# A nanobody against a DUF2442 domain-containing protein

The target was a DUF2442 domain-containing protein from Pseudomonadota.

Target sequence: MYPSVKHVVPAEDYTLSIDFDNGERGTLDMKPFLDFGVFQRLKDRAAFNRVRVVFDTVEWDTGIDLDPEFVYRKCRLLNTQQSDAPTHISESAKPA

Starting nanobody, numbered sequentially along the chain: EVQLVESGGGLVQAGGSLRLSCVASGITVEDAAIAWYRQPPGNERDWVATIGEGMRYYADSVKGRFTVSRDNAKNTLYLQMNSLEPEDTATYYCWDEQRNIWGQGTLVTVSS

The two are predicted to dock like this:
Amino acid sequence: MYPSVKHVVPAEDYTLSIDFDNGERGTLDMKPFLDFGVFQRLKDRAAFNRVRVVFDTVEWDTGIDLDPEFVYRKCRLLNTQQSDAPTHISESAKPA
Amino acid sequence: EVQLVESGGGLVQAGGSLRLSCVASGITVEDAAIAWYRQPPGNERDWVATIGEGMRYYADSVKGRFTVSRDNAKNTLYLQMNSLEPEDTATYYCWDEQRNIWGQGTLVTVSS
Repeated sequence: MYPSVKHVVPAEDYTLSIDFDNGERGTLDMKPFLDFGVFQRLKDRAAFNRVRVVFDTVEWDTGIDLDPEFVYRKCRLLNTQQSDAPTHISESAKPA
Repeated sequence: EVQLVESGGGLVQAGGSLRLSCVASGITVEDAAIAWYRQPPGNERDWVATIGEGMRYYADSVKGRFTVSRDNAKNTLYLQMNSLEPEDTATYYCWDEQRNIWGQGTLVTVSS
């Protein structure tokens, strides 16, 4: 029971910025996983950048995809820390 | 000793589904890149799919129909085969890429 990937953006440092369909967002560092056999093809920068959402996960044009559970479990989620407590917030202040 | 043992093969009608298992000993599947291959009768072994630590890669002929997965607690890999066609008839093997170790194979026969 893991959220589905809704949006993915690759970065030059071999991370993926991922939006999930439950509203969560995070980053997935792919570097530790690219040293295995056929998956080393993704070290080619152009190949890594050709990634898209397919069904509930991500897939590269090479045909490599990720297990959705792996994506959610290994993704470092943003905004998981306690929000800034509003003590004095001016008009139009953004939430923490 | 590293050993891979496939099971789950059998006779299935076209359009049906079957799940194969590859049980590993002597290695931890979580840390390995393991591939599924198949050998149709009278032909060479063909690559089917590979799974690493969460990355998956499929041959075009099975993409969308087959899914690889693993259960780390059972040290087992799975190949879920859906929408089977007679052309999927083969002996299916799992293969440890790093150690060049093959399983014994399990026969899948798809009848029309």

All structures, and all judgments of whether a mutation strengthened, weakened or preserved binding, were computed rather than measured.

## Along the target's D65 strand and nearby loops

Giving the binder Y58→D in CDR2 was predicted to cause a large loss of binding. The tyrosine had only grazed target D65, yet the mutant could not be placed reliably on the target. A new negative charge beside that aspartate may have been repelled.

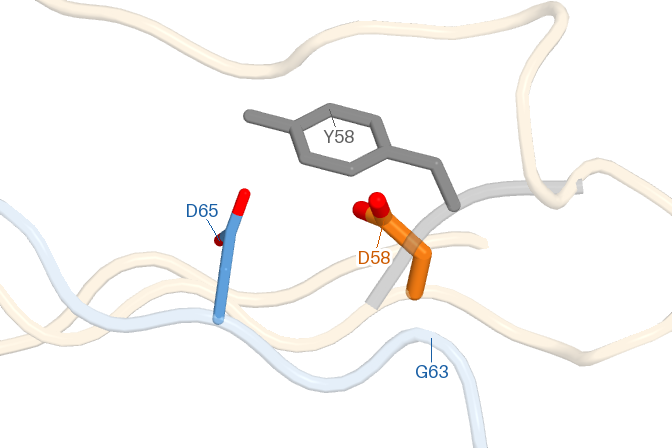
Binder Y58→D near target G63 and D65, with the old side chain in gray, the new one in orange and target residues in blue. Only one of the repeated predictions is pictured each time, with dashes for its possible hydrogen bonds; some don't hold up in repeat predictions, and the text doesn't count them.

The D31→E mutant, in CDR1, was predicted to bind about as tightly as the working design, still the starting sequence, and was not kept. The aspartate had brushed target F36, and the longer glutamate made no lasting contact, so little seemed to be at stake here.

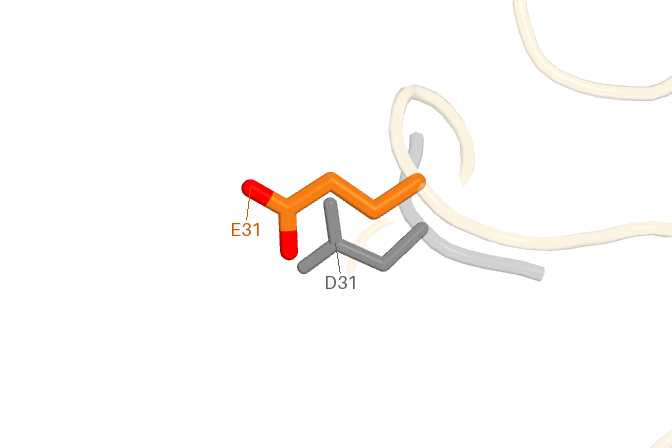
Binder D31→E, with no target residue close enough to be drawn.

According to the model, G54→I in CDR2 left the binder holding the target far less tightly. The glycine had formed a backbone hydrogen bond with the backbone of target D67, whereas the mutant had no dependable pose. A branched side chain probably crowded this close approach or restricted the loop's shape.

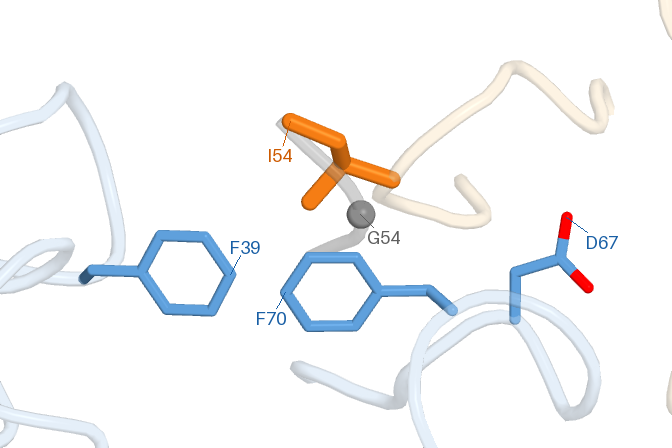
Binder G54→I among target F39, D67 and F70.

Computationally, the binder carrying R56→Y in CDR2 bound much less favorably than the working design. The arginine had engaged target D65 through a backbone hydrogen bond, packing and a salt bridge. Tyrosine offered bulk without positive charge, and no convincing complex emerged.

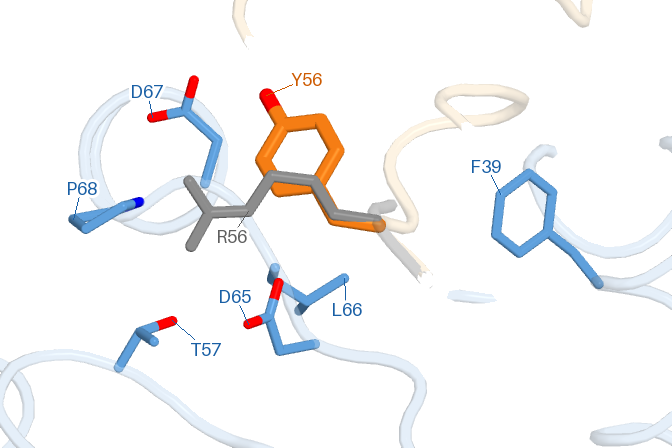
Binder R56→Y, laid onto the earlier pose, near target D65, L66 and D67.

The expected effect of R56→Q was much weaker binding. Glutamine could donate hydrogen bonds but could not replace the salt bridge to target D65, and the mutant's placement was uncertain. Polarity alone appeared insufficient.

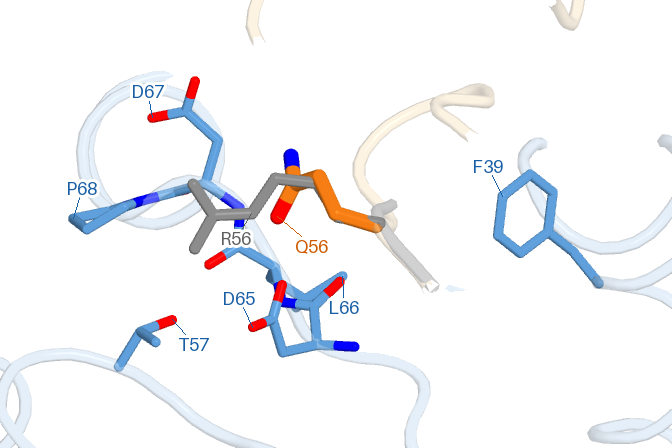
Binder R56→Q, laid onto the earlier pose, near target D65, L66 and D67.

## Around target F39 and D65

In the prediction, the CDR2 mutant G52→Y looked like a far better binder, and it became the working design. The glycine had scarcely reached target F39. Tyrosine packed against both F36 and F39, and binder Y57 also gained contact with F39. The new ring probably covered aromatic surface that had been left exposed.

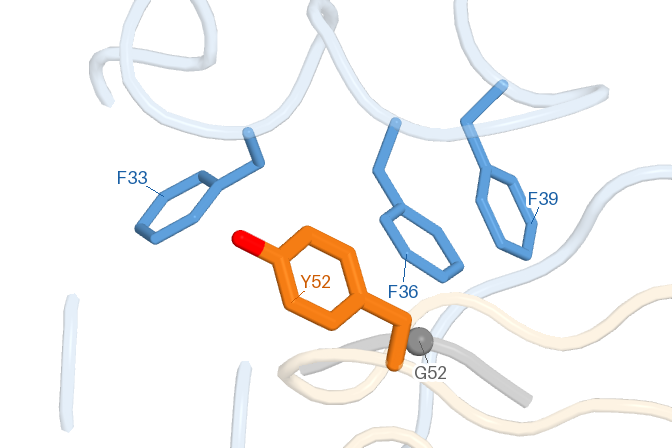
Binder G52→Y beside target F33, F36 and F39.

Adding E30→I in CDR1 together with R56→Y was predicted to cost a great deal of binding. Binder E30 had been only marginally in touch with target R73, while R56 had paired with target D65. The mutant had no credible pose. Because R56→Y alone had done similar damage earlier, the effect of E30→I remained unknown.

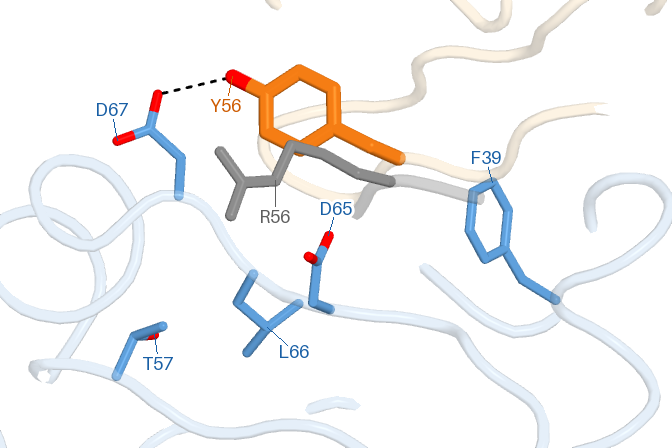
The binder's R56→Y mutation near target F39, D65 and D67.

The mutant with R56→N and Y58→N was computed to bind less tightly than the working design. Binder N56 kept the backbone bond to target D65 and exchanged the salt bridge and packing for hydrogen bonds to D65 and D67. Binder N58 lost the tyrosine's faint contact with D65, while binder T50 gained packing on target V38. The neutral bonds may have partly compensated for the missing charge, but the two mutations could not be separated.

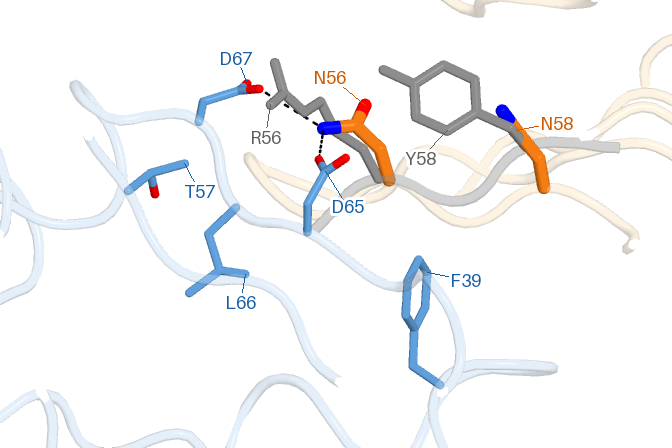
Binder R56→N and Y58→N, with target D65, L66 and D67.

R56→S left the modelled binder attached far more weakly. Short, uncharged serine could not reproduce the arginine's salt bridge to target D65, and no trustworthy pose was found. Since small and large replacements had both fared poorly, charge seemed a better explanation than size.

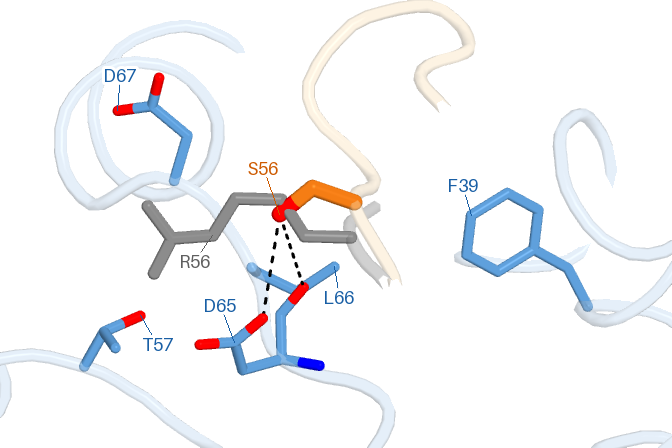
Binder R56→S near target D65, L66 and D67.

## The hydrophobic pocket and its borders

In the calculations, the binder with M55→I in CDR2 compared very unfavorably with the working design. Methionine had nestled among target M30, F33, F39 and L66. Isoleucine kept the last three and added F70 but lost M30, while binder W47 gained contact with target V38. Branching next to the backbone may have shortened its reach into the pocket or strained the loop.

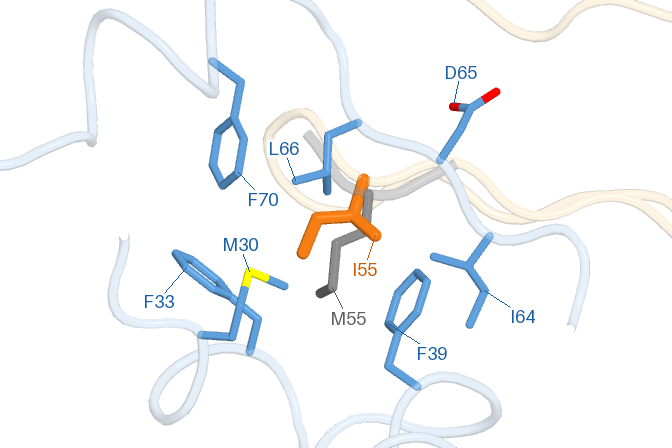
Binder M55→I among target M30, F33, F39, L66 and F70.

The predicted effect of E53→L with Y57→D, both in CDR2, was a sharp weakening of binding. Binder E53 had rested on target F33 and F70, and leucine retained only F33. Binder Y57 had packed on target V38, F39, G63 and I64 and hydrogen-bonded to R41. Aspartate formed a salt bridge with R41 but packed only on I64. The new charge pair apparently did not repay the lost packing, although neither mutation was tested alone.

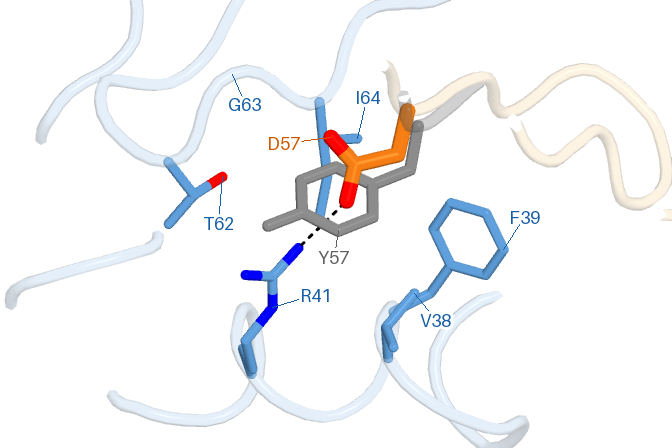
The binder's Y57→D mutation among target V38, F39, R41 and I64.

R56→Q, now made in the design carrying Y52, looked like a much worse binder in the model. As before, the arginine's salt bridge to target D65 was forfeited and the pose was unreliable. The added aromatic packing evidently could not make up for it.

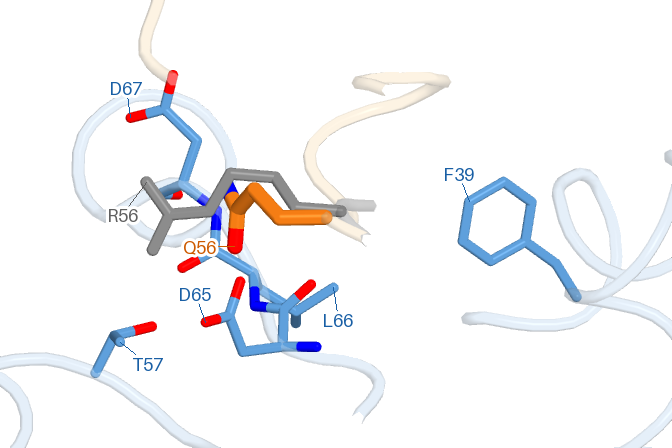
Binder R56→Q, laid onto the earlier pose, beside target F39, D65 and D67.

Introducing T50→D and R56→F into CDR2 was predicted to bring a large loss of binding. Binder T50 had packed on target F39, and R56 had paired with target D65. The mutant did not settle convincingly on the target. A charge beside an aromatic ring and the loss of the salt bridge could each have contributed.

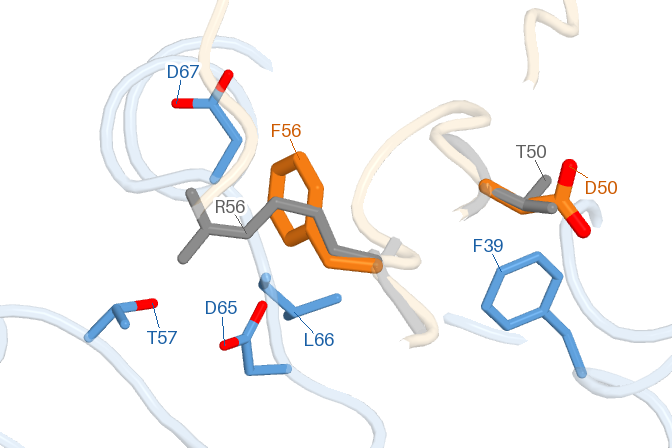
Binder R56→F and T50→D, laid onto the earlier pose, with target F39, D65 and D67.

The R56→L mutant was expected to bind far less tightly than the working design. Leucine preserved the backbone hydrogen bond with target D65 but lost the packing and salt bridge, and binder Y57 lost contact with target F39. Backbone pairing thus seemed inadequate without the charged side chain.

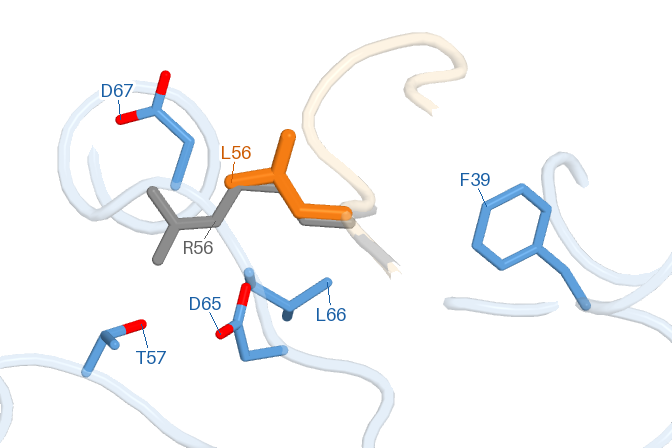
Binder R56→L near target F39, D65 and D67.

## The pocket and the adjoining aromatic surface

By prediction, M55→L left the binder gripping the target more tightly, and this mutant became the working design. Leucine kept the methionine's contacts with target M30, F33, F39 and L66 and added F70. Binder E30 also gained a salt bridge with target R73. Branching one carbon farther out than isoleucine, leucine probably filled the pocket without giving up depth.

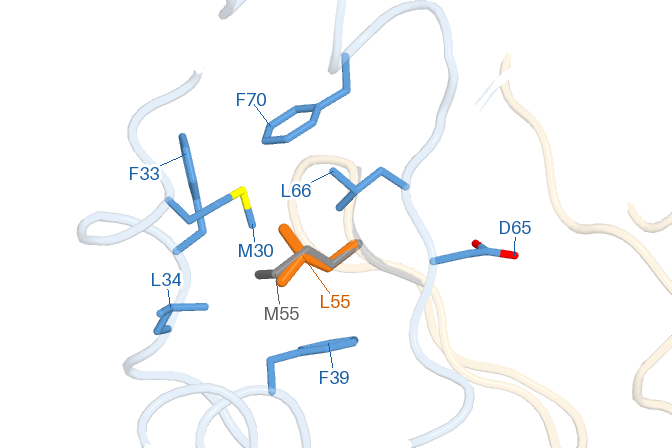
Binder M55→L among target M30, F33, F39, L66 and F70.

Computationally, the binder carrying I51→T and L55→F in CDR2 bound far less favorably than the working design. Threonine lost the isoleucine's slight contact with target D67. Phenylalanine kept target M30, F33, F39 and L66, gave up F70, and reached L34, L42, W60 and I64. These wider contacts did not explain the loss. The ring may have overfilled the pocket, or I51 may have supported the loop.

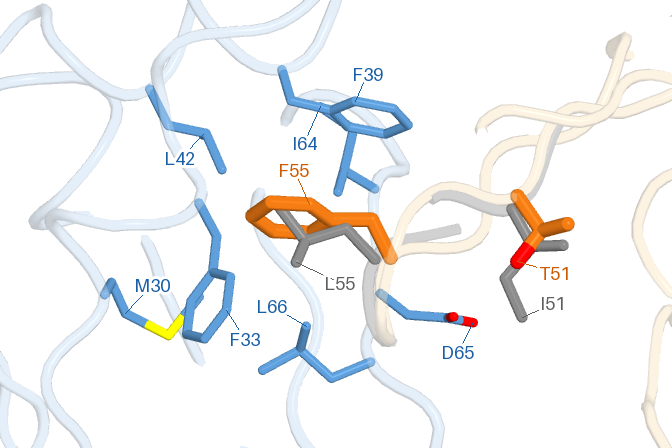
Binder L55→F and I51→T, with target M30, F33, F39, L42 and L66.

The expected effect of A33→L with I34→L in CDR1 was stronger binding, and both were kept. Binder A33 had packed on target F36 alone, whereas leucine also reached F39. Binder position 34 had no steady target contact before or after. Elsewhere, binder E30 lost its salt bridge with target R73, and binder E97 lost its packing on F36. Fuller coverage of the aromatic surface was a plausible cause of the gain, but neither mutation could be credited alone.

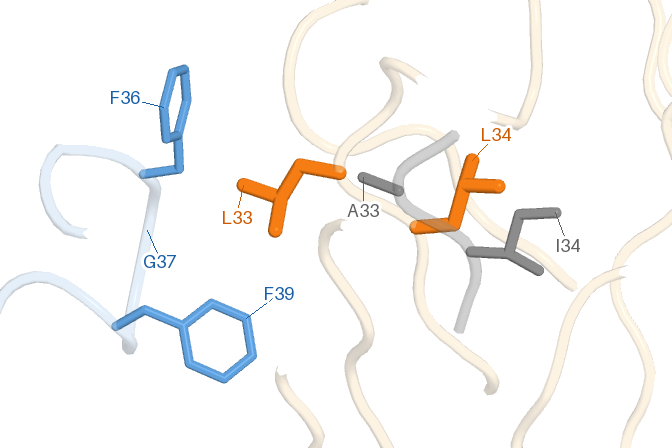
Binder A33→L and I34→L beside target F36, G37 and F39.

## What the target wants from a binder

The best design carried A33→L, I34→L, G52→Y and M55→L. It was predicted to bind far better than the starting nanobody, with a confidently modelled interface.

Final sequence: EVQLVESGGGLVQAGGSLRLSCVASGITVEDALLAWYRQPPGNERDWVATIYEGLRYYADSVKGRFTVSRDNAKNTLYLQMNSLEPEDTATYYCWDEQRNIWGQGTLVTVSS

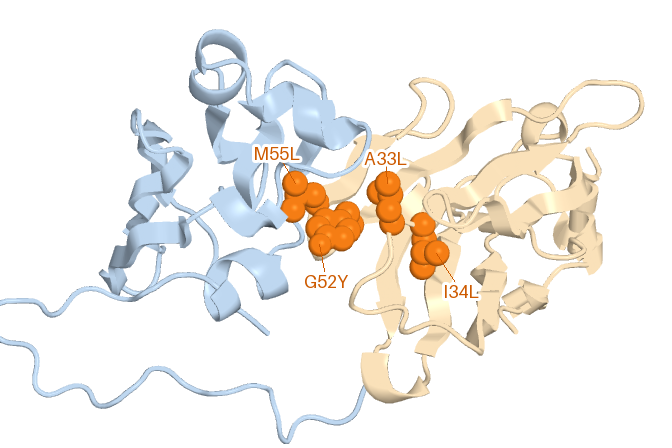
The final complex, with the target in pale blue, the binder in pale orange and the side chains that differ from the start as orange spheres.

The predictions favored an interface carried mainly by CDR2. Along target D65 and D67, they favored glycine at binder position 54 and arginine at 56, combining backbone pairing with a salt bridge. Every replacement tried at 56 was neutral, and every mutant carrying one was predicted to bind more weakly.

On the hydrophobic surface, they favored tyrosine at binder position 52 against target F33, F36 and F39, and leucine over methionine at 55, in the pocket lined by target M30, F33, F39, L66 and F70. Binder L33, T50 and Y57 also packed around target F39, with Y57 hydrogen-bonding to target R41. Binder E53 lay on target F33 and F70, and framework K63, never varied, formed a salt bridge with target E59.

The predictions argued against isoleucine at binder position 54 or 55, aspartate at 58, and removing the charge at 56. Aspartate at 50 or 57 and phenylalanine at 55 were also suspect, though they were seen only in double mutants. Overall, the models favored well-fitted nonpolar packing around target F39, with the backbone pairing and the salt bridge to target D65 left intact.